Changes to a minibinder against Sphingomonas D,D-heptose 1,7-bisphosphate phosphatase

The binder covers a surface of Sphingomonas D,D-heptose 1,7-bisphosphate phosphatase made largely of a long loop and a neighbouring helix, where prolines, alanines and leucines lie among charged side chains.

Target sequence: MHRALFLDRDGVLNTDHGYIGSIDRFDVIPGVAEALSRVSSLGYRLIVVTNQSGIARGYFTTEDYDRVTRHMVATFAARGVYFSGIYHCPHHPDGQEPAFAAVCDCRKPLPGMILRACAEHHIDPARSIMVGDRLSDLAAGDAAGVRRCFLIGTSVEPGRQSFRSLAEFVDSAIFATLAAER

Starting binder, 64 residues: RRREFTVFVSGRSDRFERFKRALREEYGPISDEEPDPDSPYDFRVRSRERGGYVYARVTIRRRR

Co-folded model of the target and the binder:
């Protein structure tokens, strides 16, 4: 069984401009590629789990999402960073697109994307970490049995640890301690 | 057609209230706790706790 760093996309890897459906709005946050390279060198599988309800809402298409995703993969690969898996939820029950206006098991805070990644990549969630910028990210990790979940950004909930960026988290003593566990 | 899903979850019991709070934010009141027939979702959580862990079945059904 492997350990993973589960990653939200928007607000963690790239600046959250809201409903990003084009390459020109996909802006990698400074320091993220270097941080992910270090995490990967410590034996973590890198897994992206992202809600993309813009598809259900009709703000952009599946093809638009695929184009942004290929750009993300290429951008990080040029920096020596490789994702083991990328999972998205295109659904929203209140969406305008009939194919995606549905309830599902994958929209965070439900843990479906994380559970699928664990099954497909042989990941032990109890040895894994989730990083996201919303309560729903942390809750999805909790519900999947992820060992620790951390909040990125300025949102603060009582009793949670947060960091201003993924790079700050990876530089922290907390991450160093978790990475040293077997 | 995806009008209903069931998902099984498990995790530390001290994190379960945070999980339920996040679900309420996304889907409205949990039907088992606060019935609301006007809600667009019949959203149920059946859980038990053992040894500091919660094991839960979450069912979400769209009413309309």
């Amino acid at each position: 069984m492997h350990r993973a760093l589960f990653l939200d996309r928007d607000g963690v890897l790239n600046t959250d401009h809201g409903y990003i459906g084009s390459i020109d709005r996909f802006d990698v946050i400074p320091g993220v590629a270097e941080a992910l390279s270090r995490v990967s060198s410590l034996g973590y599988r890198l897994i992206v789990v992202t809600n993309q309800s813009g598809i259900a809402r009709g703000y952009f298409t599946t093809e638009d999402y695929d184009r942004v995703t290929r750009h993300m993969v290429a951008t990080f690969a040029a920096r020596g960073v490789y994702f083991s898996g990328i999972y998205h939820c295109p659904h929203h029950p209140d969406g305008q697109e009939p194919a995606f206006a549905a309830v599902c098991d994958c929209r965070k805070p439900l843990p479906g994307m994380i559970l699928r990644a664990c099954a497909e990549h042989h990941i032990d969630p109890a040895r894994s970490i989730m990083v996201g910028d919303r309560l729903s990210d942390l809750a999805a990790g909790d519900a999947a049995g992820v060992r620790r979940c951390f909040l990125i950004g300025t949102s603060v909930e009582p009793g949670r640890q947060s960091f201003r960026s993924l790079a700050e988290f990876v530089d922290s003593a907390i991450f160093a301690t978790l990475a040293a566990e077997r | 057609r995806r009008r209903e899903f069931t998902v099984f979850v498990s995790g530390r019991s001290d994190r379960f209230e945070r999980f339920k709070r996040a679900l309420r934010e996304e889907y409205g009141p949990i039907s088992d706790e606060e019935p609301d027939p006007d809600s667009p979702y019949d959203f149920r959580v059946r859980s038990r706790e053992r040894g500091g862990y919660v094991y839960a079945r979450v069912t979400i059904r769209r009413r309309r």

All structures and outcomes here are a structural model's predictions, plausible but untested by experiment. Each variant makes one change to the incumbent, the best binder so far, and is compared with it.

1. What does S10->V do in the binder's first strand? Prediction: The variant is about as likely to bind, by the model, and the starting design stays. Serine only grazes target D142 and A143, and valine remains just as peripheral, also brushing G145. Binder V7 and R62 lose their packing against target P111 and P93, respectively, at no evident net cost.

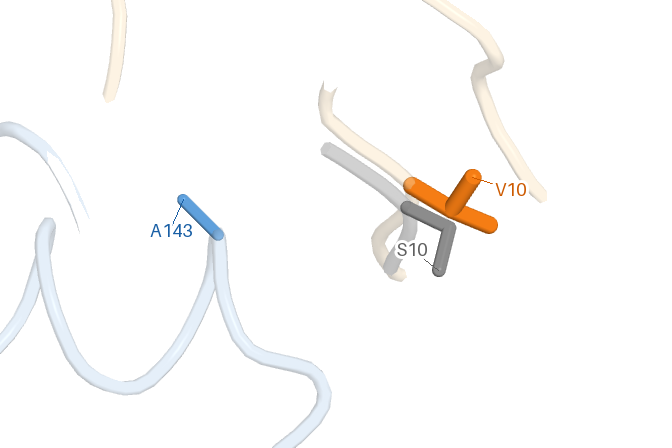
S10->V beside target A143, with the old side chain in gray, the new one in orange and the target in blue. These views use one predicted model apiece and draw its polar contacts as dashes; the text follows the consensus of the predictions, so the two can differ.

2. What follows from G11->I, one position along? Prediction: Binding is predicted to be far tighter, and this variant becomes the incumbent. Glycine has no lasting contact with the target, whereas isoleucine rests against D142 and A143 on the target's helix. The added nonpolar bulk probably covers surface that glycine leaves bare, outweighing the lost contact between binder V7 and target P111.

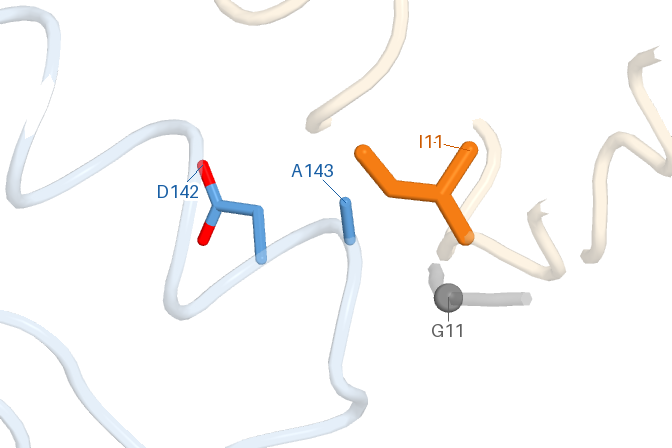
G11->I with target D142 and A143.

3. How does R15->Y fare in the binder's helix? Prediction: The model makes it less likely to bind, so arginine stays. Tyrosine still lies against target D142 and also meets R160, but cannot replace arginine's salt bridge to D142. Binder R18 gives up target D142 and L138 too, turning to E157 and the backbone of P158. Losing both charge pairs with D142 is the likely cost.

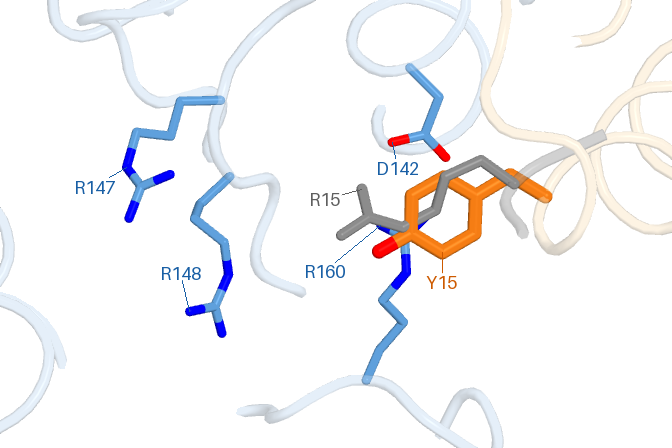
R15->Y with target D142, R147, R148 and R160.

4. What is the effect of F43->L in the binder's second strand? Prediction: This variant is predicted to bind more tightly and takes over as incumbent. Neither side chain makes steady contact with the target, so the contacts do not explain the gain. An effect on the binder's own fold is possible.

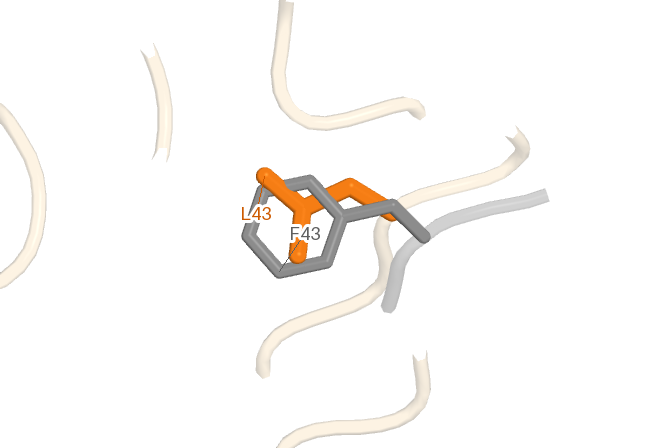
F43->L, with no target residue near enough to be drawn.

5. What happens with R18->E in the binder's helix? Prediction: Weaker binding is expected, and the change is dropped. Arginine lies along target L135 and L138 and pairs with D142. Glutamate keeps L135 and forms a salt bridge to target R160, but sits near the acidic D142 and E157. The new pair apparently cannot make up for that repulsion and the lost contacts.

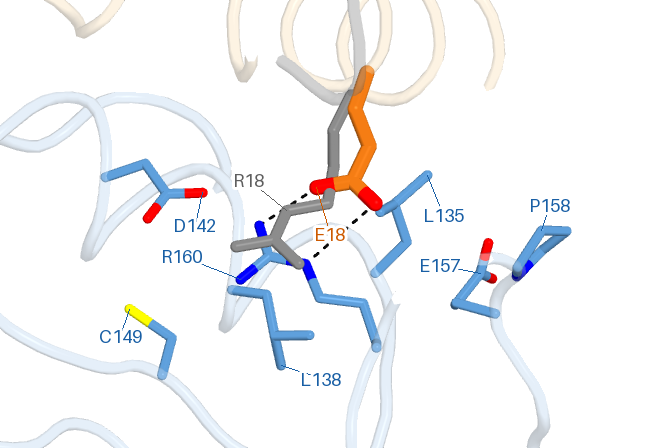
R18->E among target L135, L138, D142, E157 and R160.

6. How does R21->K, a turn further along the helix, compare? Prediction: Modelled binding is essentially unchanged, and the incumbent stays. Lysine preserves the packing against target L135 but loses arginine's salt bridge to E157, which suggests that this bridge contributes little.

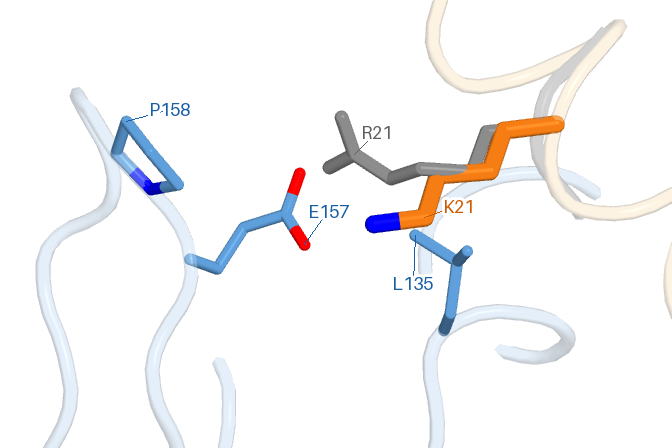
R21->K with target L135, E157 and P158.

7. What comes of E26->R in the same helix? Prediction: The variant is less likely to bind, by the model, and is set aside. Glutamate pairs with target R107 and rests on P109. Arginine keeps P109, lies against R107 and hydrogen bonds to the backbone of target K108, while binder R18 trades target L138 for R160. Placing a positive charge beside R107 probably outweighs the added contacts.

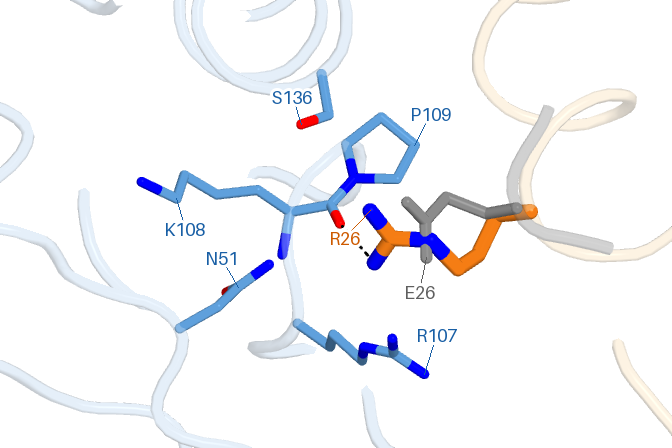
E26->R with target R107, K108, P109 and S136.

8. Where does I11->K, in the first strand, leave the binder? Prediction: It is predicted to bind far more weakly, so isoleucine remains. The packing against target D142 and A143 disappears, and lysine finds no stable partner, despite its charge being opposite to that of D142. Binder R1 loses target A101, and binder V7 replaces V9 against target P111. This spot seems to call for a nonpolar surface more than a flexible, charged one.

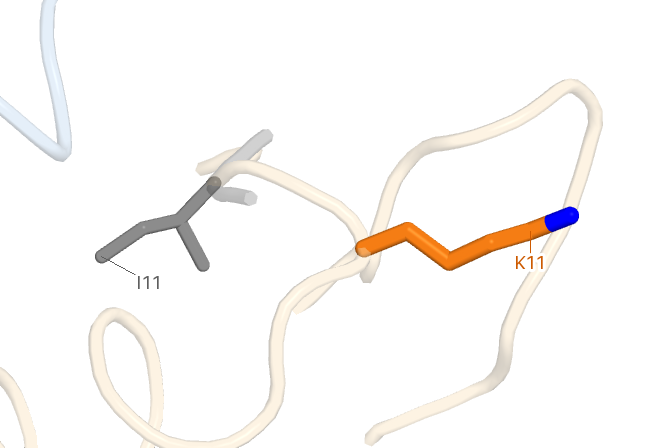
I11->K, with the old binder laid onto the new pose and no target residue near enough to be drawn.

9. What does F19->V do in the binder's helix? Prediction: Computed binding weakens, and phenylalanine is retained. Its ring spans target A139 and A143, while valine reaches only A139. Binder I11 also loses its contact with target D142. Because alanines project so little, the binder probably needs a large side chain here to cover both.

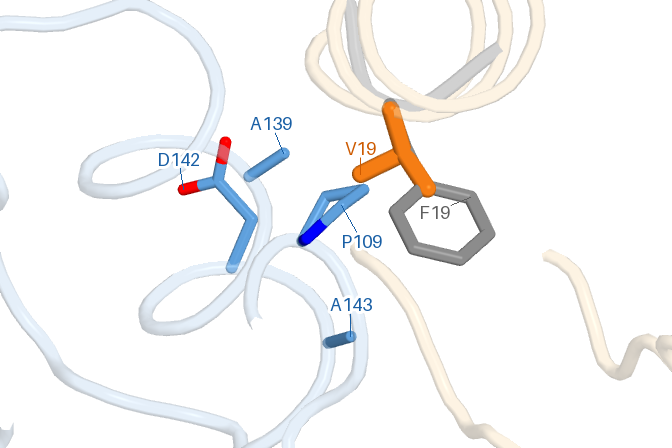
F19->V with target P109, A139, D142 and A143.

10. How does Y41->I fare in the second strand? Prediction: The model finds it about as likely to bind as the incumbent, which stays. Isoleucine keeps tyrosine's contact with target P93 but cannot hydrogen bond to D94. Binder R62 also loses its salt bridge to D94 and gains a hydrogen bond to the backbone of target A101, while binder Y27 joins in against P93. Either the D94 contacts matter little or the new ones compensate.

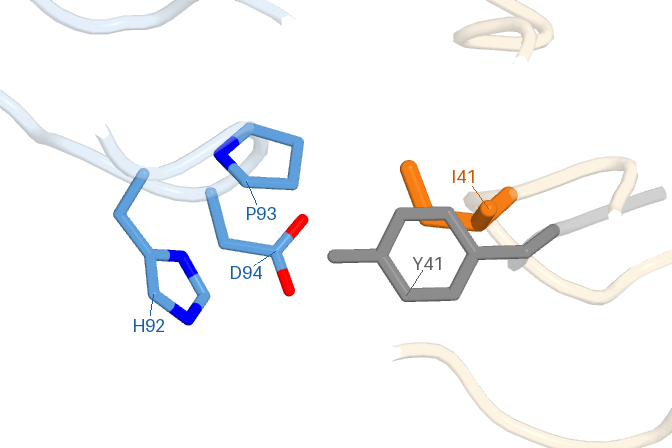
Y41->I with target H92, P93 and D94.

11. What follows from F5->D in the first strand? Prediction: Expected binding hardly moves, and the change is not kept. Phenylalanine lies against C104 and D105 in the target's loop. Aspartate keeps C104 and hydrogen bonds to the backbone of D105, though it brings like charges together. Binder V7 gains contact with D105, and binder R15 and R18 approach target R160. The gains and penalties may roughly cancel.

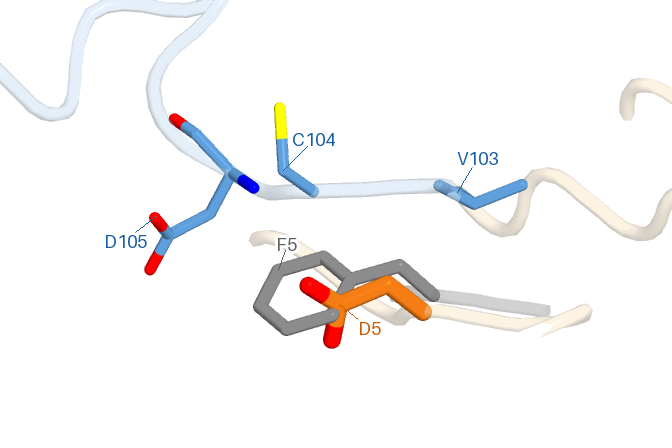
F5->D with target V103, C104 and D105.

12. And what of F5->V at the same position? Prediction: This variant is more likely to bind, by the model, and becomes the incumbent. Valine retains target C104 and D105 and adds V103, while binder V7 again reaches D105. A compact, branched side chain suits a strand, and it may let this one settle against the loop without aspartate's charge penalty.

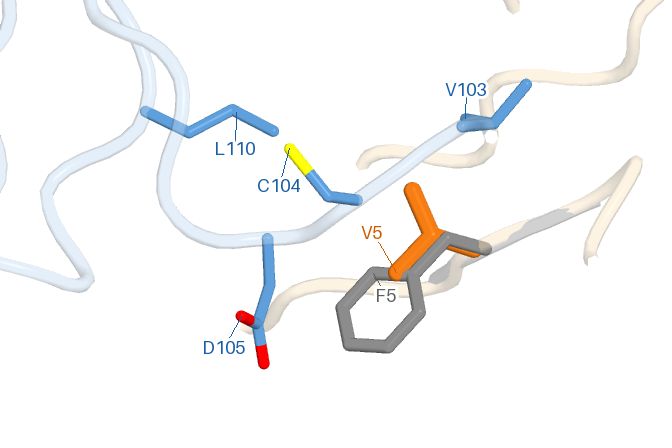
F5->V with target V103, C104, D105 and L110.

13. What is the effect of I11->N in the first strand? Prediction: The variant is predicted to bind more weakly, and isoleucine stays. Asparagine is similar in size and still touches target D142, but loses A143. Taken with glycine and lysine, it suggests that nonpolar contact with A143 is much of what isoleucine supplies.

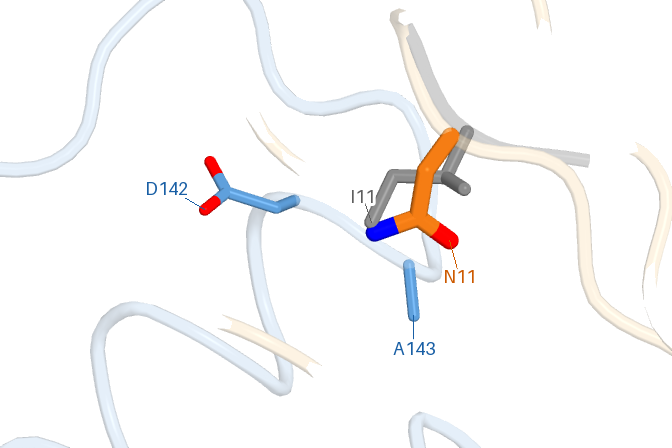
I11->N with target D142 and A143.

14. How does R62->H compare in the binder's third strand? Prediction: The two designs are about equally likely to bind in the model, so the incumbent holds. Histidine keeps the packing against target P93, loses the hydrogen bond to its backbone, and replaces the salt bridge to D94 with a hydrogen bond. A full positive charge appears unnecessary here.

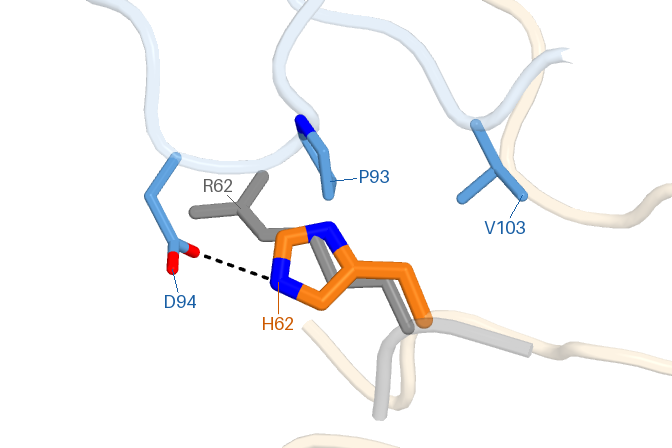
R62->H with target P93, D94 and V103.

15. What happens with S10->R in the first strand? Prediction: Predicted binding stays level, and serine is retained. Like serine, arginine only skims target D142 and A143, and it forms no salt bridge. Neighbouring side chains in a strand point opposite ways, so position 10 probably faces away from the surface that binder I11 covers.

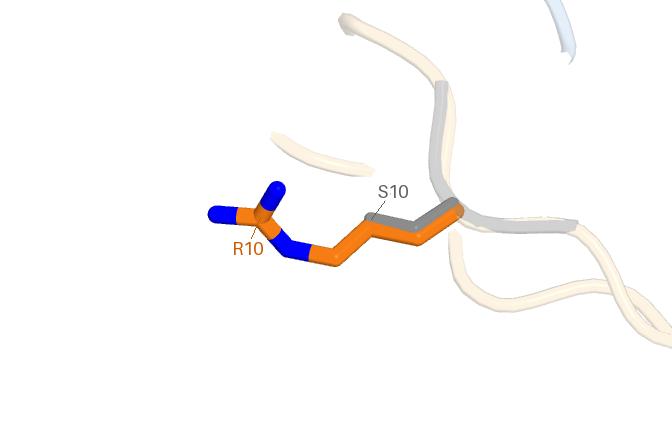
S10->R, with no target residue near enough to be drawn.

16. What does E26->A do in the binder's helix? Prediction: The model sees little difference in binding, and the incumbent stays. Alanine gives up the salt bridge to target R107 and most of the contact with P109. Since glutamate can be removed at so little cost, the setback with arginine more likely comes from its positive charge or bulk than from the missing bridge.

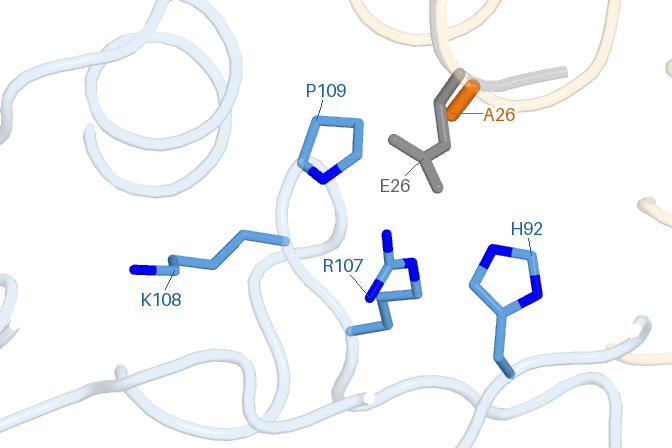
E26->A with target H92, R107, K108 and P109.

The best design overall is variant 12, which carries G11->I, F43->L and F5->V. It is predicted to bind far more tightly than the starting design, and the model is confident of its interface.

Final sequence: RRREVTVFVSIRSDRFERFKRALREEYGPISDEEPDPDSPYDLRVRSRERGGYVYARVTIRRRR

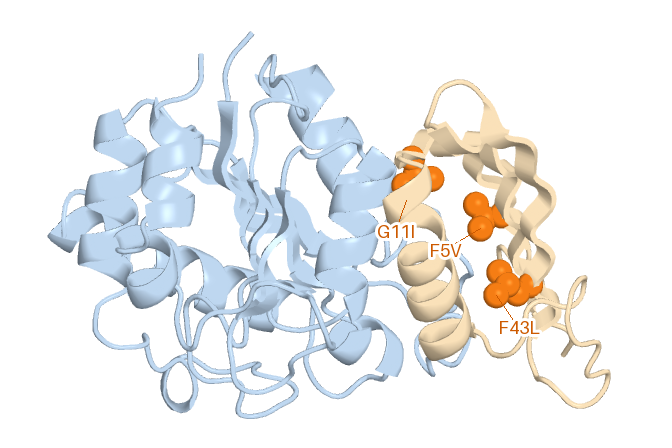
The whole final complex, with the target in pale blue, the binder in pale orange and the side chains that differ from the start as orange spheres.

The predictions favor, above all, nonpolar cover for the target's helix around A139 and A143, supplied by isoleucine at binder position 11 and a large ring at 19. Alongside these, they favor arginines at binder positions 15 and 18, both paired with target D142. Against the target's loop from V103 to D105, a compact valine does best of the residues tried at binder position 5. Leucine is preferred to phenylalanine at binder position 43, for reasons the contacts do not reveal.

The model disfavors glycine, lysine or asparagine at binder position 11, a small side chain at 19, loss of the positive charge at 15 or 18, and arginine at 26 beside target R107. Binder positions 10, 21, 41 and 62 tolerate the changes tried, and the salt bridges to target D94, R107 and E157 each appear dispensable when lost separately.